# Changing an antibody's interface with UPF0235 protein H8F25_00490

The target is UPF0235 protein H8F25_00490 from Synechococcaceae.

Target sequence (residues cited without a prefix): MTGHRHRSPSRHNATAAEHQEEGAKALAVWIQPRASRDAVVGEREGMVAIRLQAPPVDGAANAALLRFLARRLGCPTTAVQLLRGERSRCKWVAVEGVPAAELKRRLLALGDT

Starting Fv (heavy chain H: and light chain L:, each numbered sequentially): VH: QVQLLESGAELARPGASVKLSCKASGYNFKYYTMQWVRQRPGQGLEWIGAIWPSIGSPRYSQKFKGKATLTADTSSSTASMQLSSLASEDSAVYYCARFTNYRLYWGQGTSVTVSS VL: DIQMTQSPSSLSASLGGKVTITCKANQDIDGDLAWYQHKPGKGPRLLIYYASTRASGISSRFSGSGSGRDYSFSISNLEPEDAATYYCLQLYSYPLTFGGGTKLEIK

The two are predicted to dock like this:
């Protein structure tokens, strides 16, 4: 059952699966800067919440985020891409060939260990 | 704690195929990429490719496309590499390695000898 | 692809001495570089990662430094068991690439 809102179907749109795959390639993360440690905190409003020691300015926080994620996922830094949110605490990241839902699952399951 | 147990030495004829295995323990196998590397006699180390076990999505060095096929079985925590159409230049020691935290942790290697 | 140029390809040194090996990348790799010791019949042994951090259990005789494109690795107070081939590895981008190796002989 959908939530409290009714949605009209459309016969001309791509399938729900196709839309989900296109929109699901980027994972939304929410950044808490100036933390004592880099860590996955949990989930906040559907996003993965991440604490970073780096200050919240320009490229330093972004570089720290990409390195942290690559470390957790066991891949080279450049395999993790920042797609949107360069100047925002809400950022969208992707790993080529990995669905956003899988990235989310891995980050939340690995925790801060 | 973390262990990578590689399969035993292989002796093969030219044109044959072999499948090397790497059984992982001591960490969550499905969440970290497994890398494969070889060393031919008297040569340096060469990267072959990597696989994401939970997805089964491999990537390959250009040199090894068509030669190597990487797979992973998360139920047994085992990564495998099949080498096809073996030739003498495929004689080497083959390693699996877990990639984490800016470094690789290696298995002991599997020797493959191709002789006519 | 990132190319790693390792120098020298071989060297010979006396017990108690010091050696230095270099790796130069053809682009900035942001310190994502590791150094490995490799002896015949064994898997490579991690010595240094992230350019300068010693792996657990590795003697302070081994050290690494560098940033950007230029990296160095040194062994001081050479011991007989240091005879091996040494490799740098960049872990910044796929494909992962190694230096050509340095064969160290102890006289």
């Amino acid at each position: 059952m959908t939530g409290h809102r009714h949605r009209s179907p459309s016969r001309h749109n791509a399938t729900a699966a196709e839309h989900q795959e296109e929109g699901a390639k980027a994972l939304a993360v929410w950044i808490q800067p100036r933390a004592s440690r880099d860590a996955v905190v949990g989930e906040r409003e559907g996003m993965v919440a991440i604490r970073l020691q780096a200050p919240p300015v320009d490229g330093a926080a972004n570089a720290a985020l990409l390195r942290f994620l690559a470390r957790r996922l066991g891949c080279p830094t450049t395999a993790v891409q920042l797609l949107r949110g360069e100047r925002s605490r809400c950022k969208w990241v992707a790993v080529e060939g990995v669905p956003a839902a899988e990235l989310k699952r891995r980050l939340l399951a690995l925790g801060d260990t | 704690q973390v262990q990578l147990l590689e399969s035993g030495a292989e002796l093969a004829r030219p044109g044959a195929s072999v499948k090397l295995s790497c059984k992982a323990s001591g960490y969550n196998f499905k969440y970290y990429t497994m890398q494969w590397v070889r060393q031919r006699p008297g040569q340096g180390l060469e990267w072959i490719g990597a696989i994401w076990p939970s997805i089964g999505s491999p990537r390959y060095s250009q040199k090894f496309k068509g030669k190597a096929t990487l797979t992973a079985d998360t139920s047994s925590s085992t990564a495998s590499m099949q080498l096809s159409s073996l030739a003498s230049e495929d004689s080497a020691v083959y390693y699996c390695a877990r990639f984490t935290n800016y470094r690789l942790y290696w298995g002991q290697g599997t020797s493959v000898t191709v002789s006519s | 692809d990132i190319q790693m140029t390792q120098s020298p390809s071989s060297l010979s040194a006396s017990l108690g001495g010091k050696v230095t090996i270099t790796c130069k990348a053809n682009q900035d790799i942001d310190g994502d570089l590791a150094w490995y010791q490799h002896k015949p019949g064994k898997g490579p042994r991690l010595l240094i990662y992230y350019a300068s951090t010693r792996a657990s259990g590795i003697s302070s005789r081994f050290s690494g430094s560098g940033s950007g494109r230029d990296y160095s690795f040194s062994i001081s107070n050479l011991e007989p068991e240091d005879a091996a081939t040494y490799y740098c590895l960049q872990l910044y981008s796929y494909p992962l690439t190694f230096g050509g190796g340095t064969k160290l002989e102890i006289k």

Every structure and outcome here comes from computation, and none from measurement.

## Round 1: H:I55T

What happens when this CDR-H2 isoleucine becomes a smaller, polar threonine? The ranking holds about level, and the starting design stays the reference, the best so far. H:Ile55 rests against the target's Val98 and Glu102, whereas threonine only grazes the area, so that packing seems to contribute little.

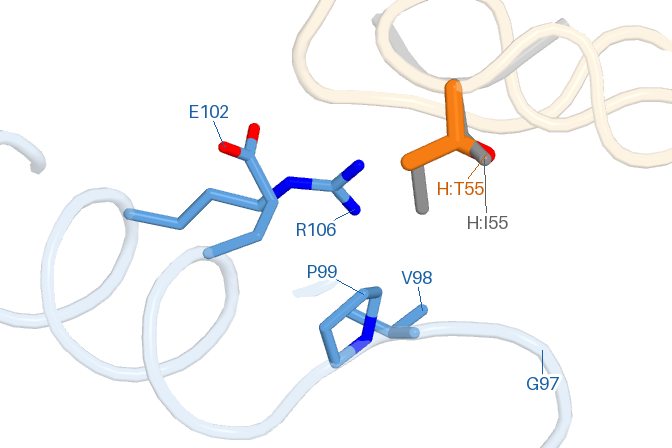
H:I55T near Val98 and Glu102, with the old side chain gray, the new one orange and target residues blue. The close-ups each come from a single predicted structure, whose polar contacts are dashed; some don't hold up in repeat predictions, and the text doesn't count them.

## Round 2: L:Y94F

How does removing a hydroxyl from CDR-L3 affect the design? Predicted affinity decreases. Both rings lie against Pro76, so the contacts leave the loss unexplained.

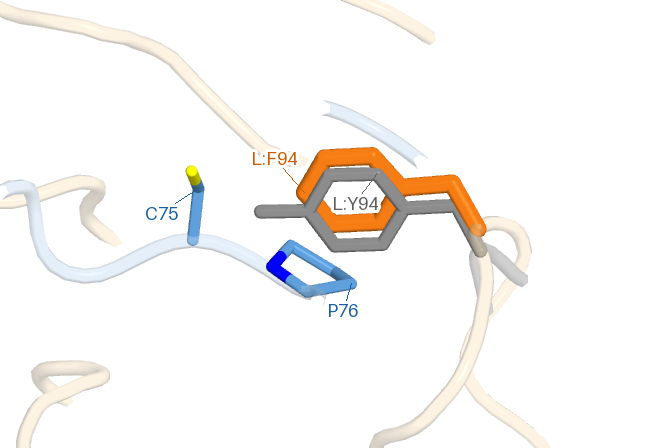
L:Y94F beside Cys75 and Pro76.

## Round 3: H:T100D

What does a negative charge do in CDR-H3? The design ranks far better and becomes the reference. Threonine only brushes Arg71 and Gly74, and aspartate makes no lasting contact. Elsewhere, H:Tyr102 gains packing against Thr77, while L:Tyr50 loses Arg67. The benefit may be indirect, through loop shape or longer-range attraction to the target's arginines.

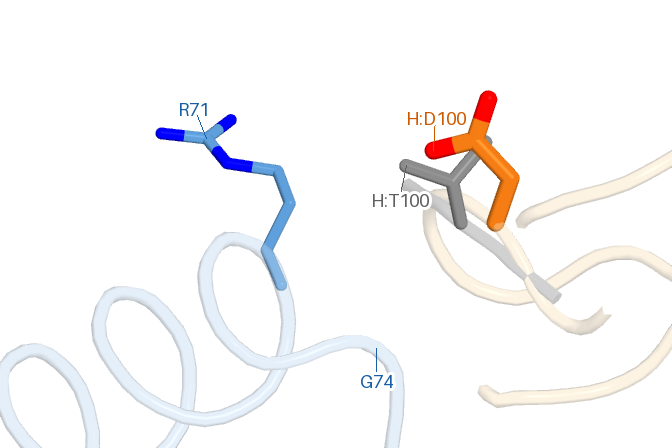
H:T100D with Arg71 and Gly74.

## Round 4: H:S54N + H:I55Y

How do two larger side chains fare in CDR-H2? The calculation disfavors them. Asparagine keeps serine's hydrogen bond to Glu102, and tyrosine still meets Glu102 but trades Val98 for Pro99. The added bulk may fit poorly, though neither change is tested alone.

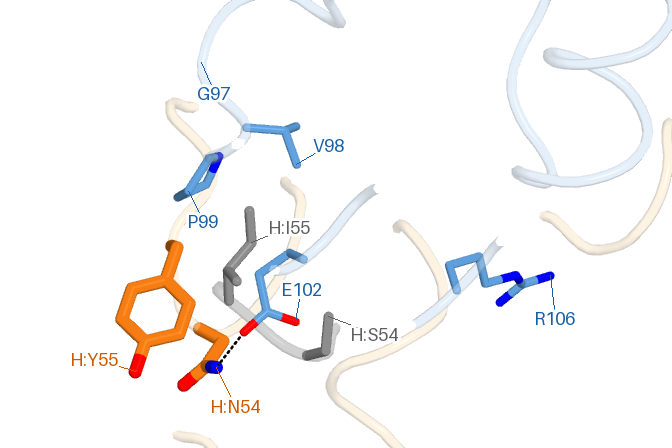
H:S54N + H:I55Y near Val98, Pro99 and Glu102.

## Round 5: L:Y92L

What follows from exchanging this CDR-L3 ring for leucine? The design ranks worse. The backbone hydrogen bonds to Thr77 and Thr78 survive, but packing against Thr77 disappears, both here and at H:Tyr102. L:Asp32 also loses its salt bridge to Arg67, suggesting that the broad ring supports neighboring contacts.

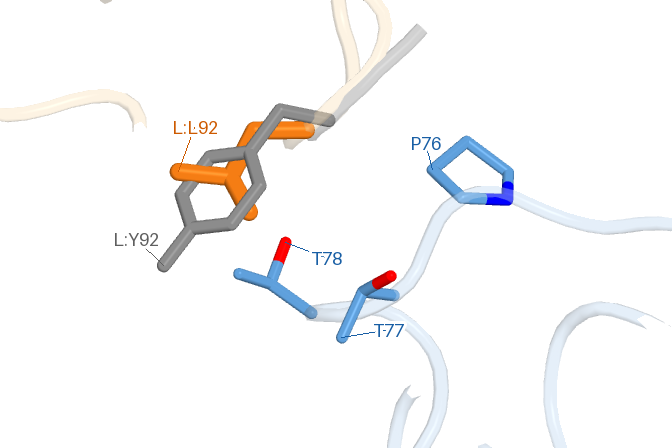
L:Y92L beside Thr77 and Thr78.

## Round 6: H:F99H

How does a polar ring compare with phenylalanine in CDR-H3? It is computed to be strongly unfavorable. Histidine retains the packing along Gly74, Cys75 and Pro76 and adds a hydrogen bond to the Gly74 backbone. However, H:Tyr31, H:Ser57 and H:Tyr102 lose hydrogen bonds, while H:Ser54 gains one. That rearrangement, or the cost of burying polar atoms, may outweigh the local gain.

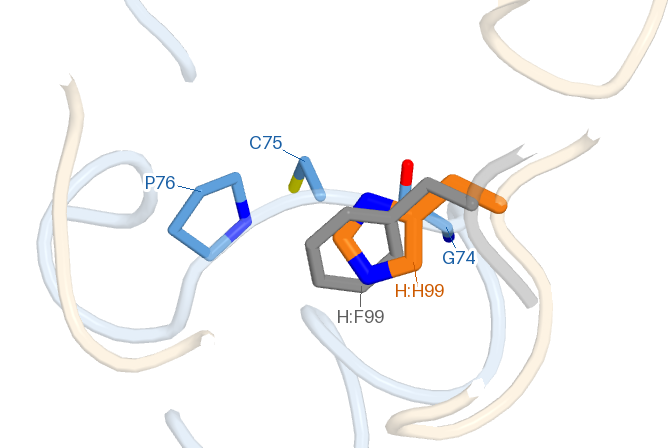
H:F99H with Gly74, Cys75 and Pro76.

## Round 7: H:W52Q + H:Y102D + L:Y92L

What if three aromatic residues are replaced together? Predicted affinity falls steeply. In the reference, H:Trp52 contacts Leu73, Val98 and Arg106, H:Tyr102 meets Arg71 and Thr77, and L:Tyr92 lies along Thr77 and Thr78. The variant cannot be placed reliably on the target. Lost ring packing is a plausible cause, but the blame cannot be divided.

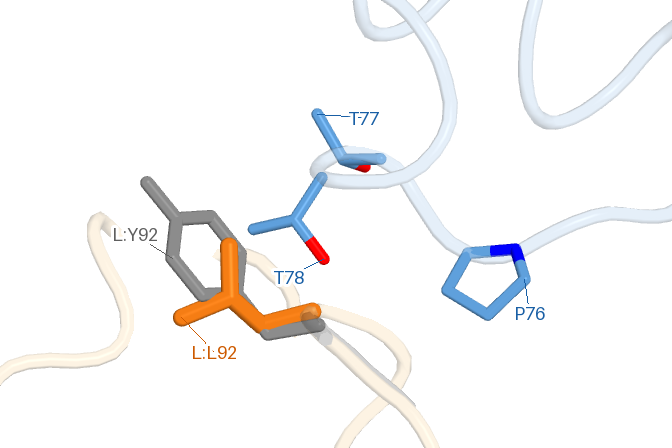
L:Y92L with Pro76, Thr77 and Thr78.

## Round 8: H:W52E

What does glutamate do in place of the CDR-H2 tryptophan? This single change ranks far worse, and no dependable complex emerges. Tryptophan covers Leu73, Val98 and Arg106. A carboxylate could pair with arginine in principle, but this partly hydrophobic patch appears to need a large nonpolar surface.

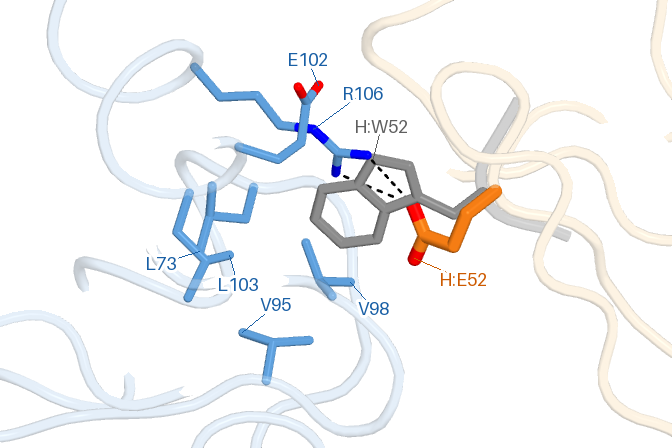
H:W52E among Leu73, Val98 and Arg106.

## Round 9: H:Y31G + L:S93D

How does glycine in CDR-H1 combine with aspartate in CDR-L3? The calculation strongly disfavors the pair. H:Tyr31 packs and hydrogen-bonds with Arg106, as L:Ser93 does with Thr78, but the variant's placement is too uncertain to read. A looser loop or a misplaced charge could each be responsible.

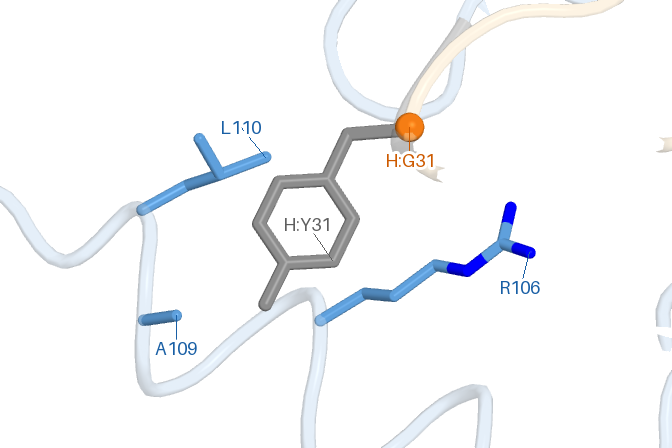
H:Y31G near Arg106, Ala109 and Leu110.

## Round 10: L:L91V + L:S93W

What comes of shrinking one CDR-L3 residue and enlarging another? Predicted affinity decreases sharply, with no trustworthy binding geometry. L:Leu91 only skims Pro76 and Thr77, whereas L:Ser93 hydrogen-bonds to Thr78. Tryptophan removes the serine hydroxyl and may crowd the site, although valine could contribute too.

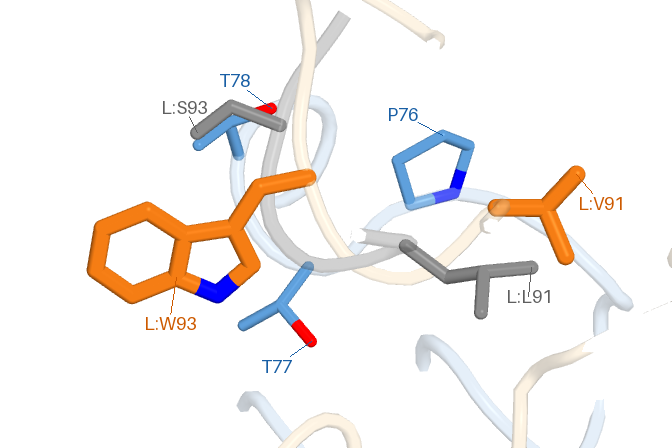
L:L91V + L:S93W beside Pro76, Thr77 and Thr78.

## Round 11: H:Y31D + H:P53T

What about an acid in CDR-H1 together with threonine for the CDR-H2 proline? The pair is computed to be favorable and joins the reference. H:Asp31 keeps the backbone hydrogen bond to Arg106 and exchanges ring packing for a salt bridge with Arg105. H:Thr53 grazes Arg106, where proline had no stable contact.

Nearby, the H:Lys30 backbone bonds to Arg105 and H:Tyr32 reaches Leu110, although H:Phe99 leaves Cys75 and Pro76. Charge pairing with this helix is a reasonable explanation, but removing proline may also matter.

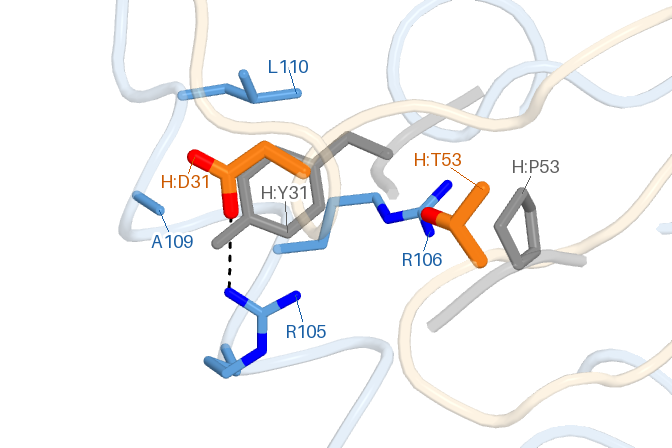
H:Y31D + H:P53T near Arg105, Arg106 and Leu110.

## Round 12: H:Y102H

How does histidine compare with this CDR-H3 tyrosine? The two rank about equally, so tyrosine stays. Both lean on Arg71, and histidine adds a hydrogen bond to the Cys75 backbone. Gains and losses elsewhere, including a lost bond from H:Gln35 to Gly74, may cancel out.

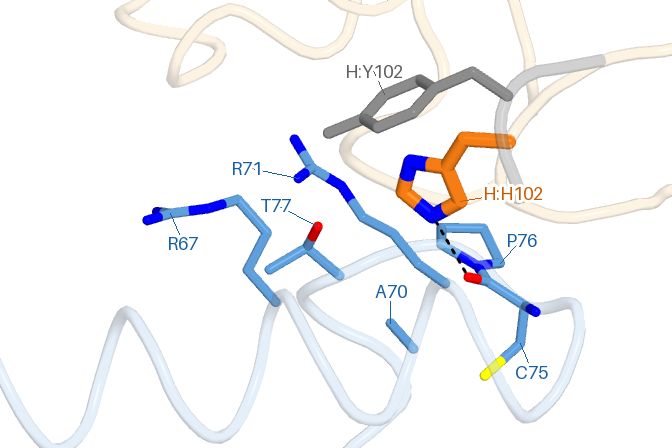
H:Y102H with Arg71 and Cys75.

## Round 13: H:T53I + H:S54D + H:I55L

What results from changing three consecutive CDR-H2 residues? The design ranks far worse. Isoleucine loses threonine's faint touch on Arg106, and leucine preserves the packing against Val98 and Glu102. Aspartate, however, replaces serine's hydrogen bond to Glu102 with a close like charge, and the H:Asp31 salt bridge disappears. Repulsion is the likeliest cause, though it is not isolated.

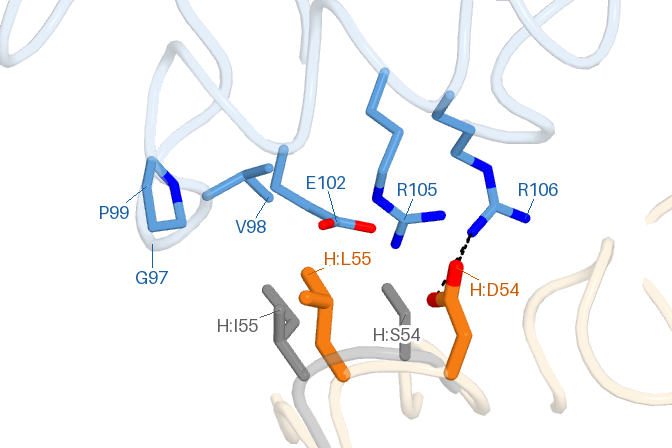
H:S54D + H:I55L near Val98, Glu102 and Arg105.

## Round 14: H:D31P + L:L91Y

Where do proline in CDR-H1 and tyrosine in CDR-L3 leave the design? Its predicted affinity decreases. Proline keeps the backbone bond to Arg106 but cannot form the Arg105 salt bridge. L:Leu91 makes backbone hydrogen bonds to Arg71 and Thr77 in the current reference, whereas tyrosine scarcely reaches Pro76 and Thr77. Either loss could matter.

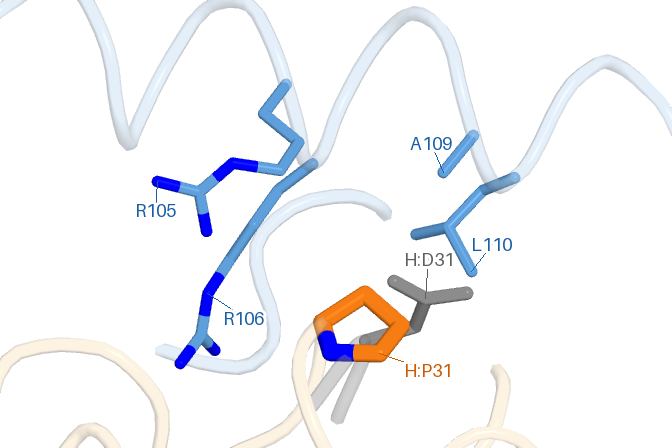
H:D31P beside Arg105 and Arg106.

## Round 15: H:F99N + H:Y102H + L:G31D

How does a more polar CDR-H3 fare alongside another CDR-L1 acid? The calculation favors the combination, which becomes the reference. H:Phe99 by now only brushes Arg71, while asparagine sits against Gly74 and bonds to its backbone. H:His102 keeps the Arg71 packing, adds Ala70, and hydrogen-bonds to the Ala70 and Cys75 backbones. L:Asp31 just reaches Arg71, where glycine had no persistent contact.

Polar side chains seem to suit this accessible backbone. Still, H:Y102H alone is neutral and H:F99H ranks far worse despite bonding to Gly74, so the gain probably depends on geometry and context.

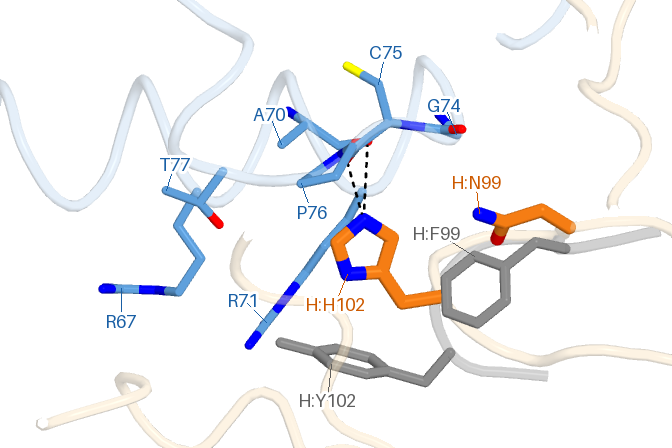
H:F99N + H:Y102H with Ala70, Arg71, Gly74 and Cys75.

## Round 16: H:Q35Y + H:S57N + H:H102F

What is the effect of one change in each heavy-chain CDR? Predicted affinity is essentially unchanged, and the reference stands. Tyrosine, like glutamine, hardly meets Gly74. Asparagine turns serine's light touch on Gly97 into a hydrogen bond to its backbone. Phenylalanine gives up histidine's hydrogen bonds but extends the packing to Cys75 and Pro76, perhaps an even trade.

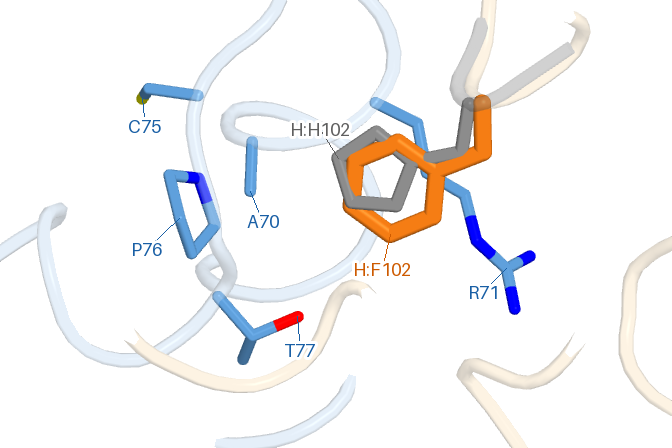
H:H102F with Ala70, Arg71, Cys75 and Pro76.

## The resulting design

The best design comes from round 15 and ranks far better than the start. It carries H:Y31D + H:P53T + H:F99N + H:T100D + H:Y102H + L:G31D.

Final sequence: VH: QVQLLESGAELARPGASVKLSCKASGYNFKDYTMQWVRQRPGQGLEWIGAIWTSIGSPRYSQKFKGKATLTADTSSSTASMQLSSLASEDSAVYYCARNDNHRLYWGQGTSVTVSS VL: DIQMTQSPSSLSASLGGKVTITCKANQDIDDDLAWYQHKPGKGPRLLIYYASTRASGISSRFSGSGSGRDYSFSISNLEPEDAATYYCLQLYSYPLTFGGGTKLEIK

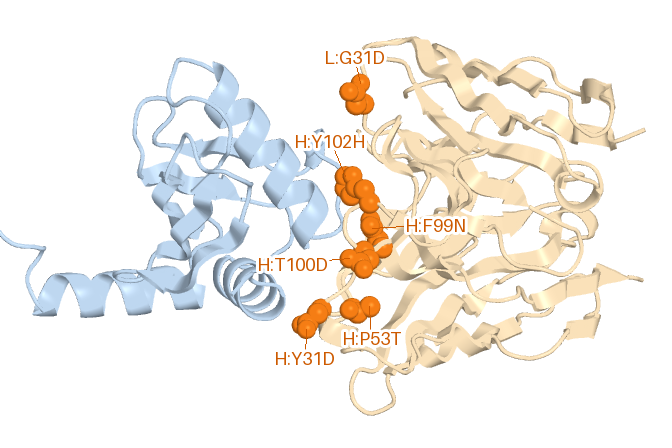
The final complex, with the target pale blue, the binder pale orange and side chains that differ from the start as orange spheres.

## What this target wants

The predictions favor aromatic anchors: H:Trp52 over Leu73, Val98 and Arg106, L:Tyr92 along Thr77 and Thr78, and L:Tyr94, hydroxyl included, on Pro76. They also favor designs with acids facing the arginine-bearing helices, such as H:Asp31 at Arg105. H:Asp100 brings a large computed gain without steady contact.

Small hydrogen-bonding side chains appear to suit H:Ser54 at Glu102, L:Ser93 at Thr78 and, in combination with other changes, H:Asn99 at Gly74. Position H:102 accommodates several kinds of ring against Arg71, and H:55 tolerates threonine.

The calculations argue against removing the anchors, putting histidine at H:99, placing an acid beside Glu102, or adding bulk at H:54, H:55 and L:93, although the last two warnings rest on combined changes.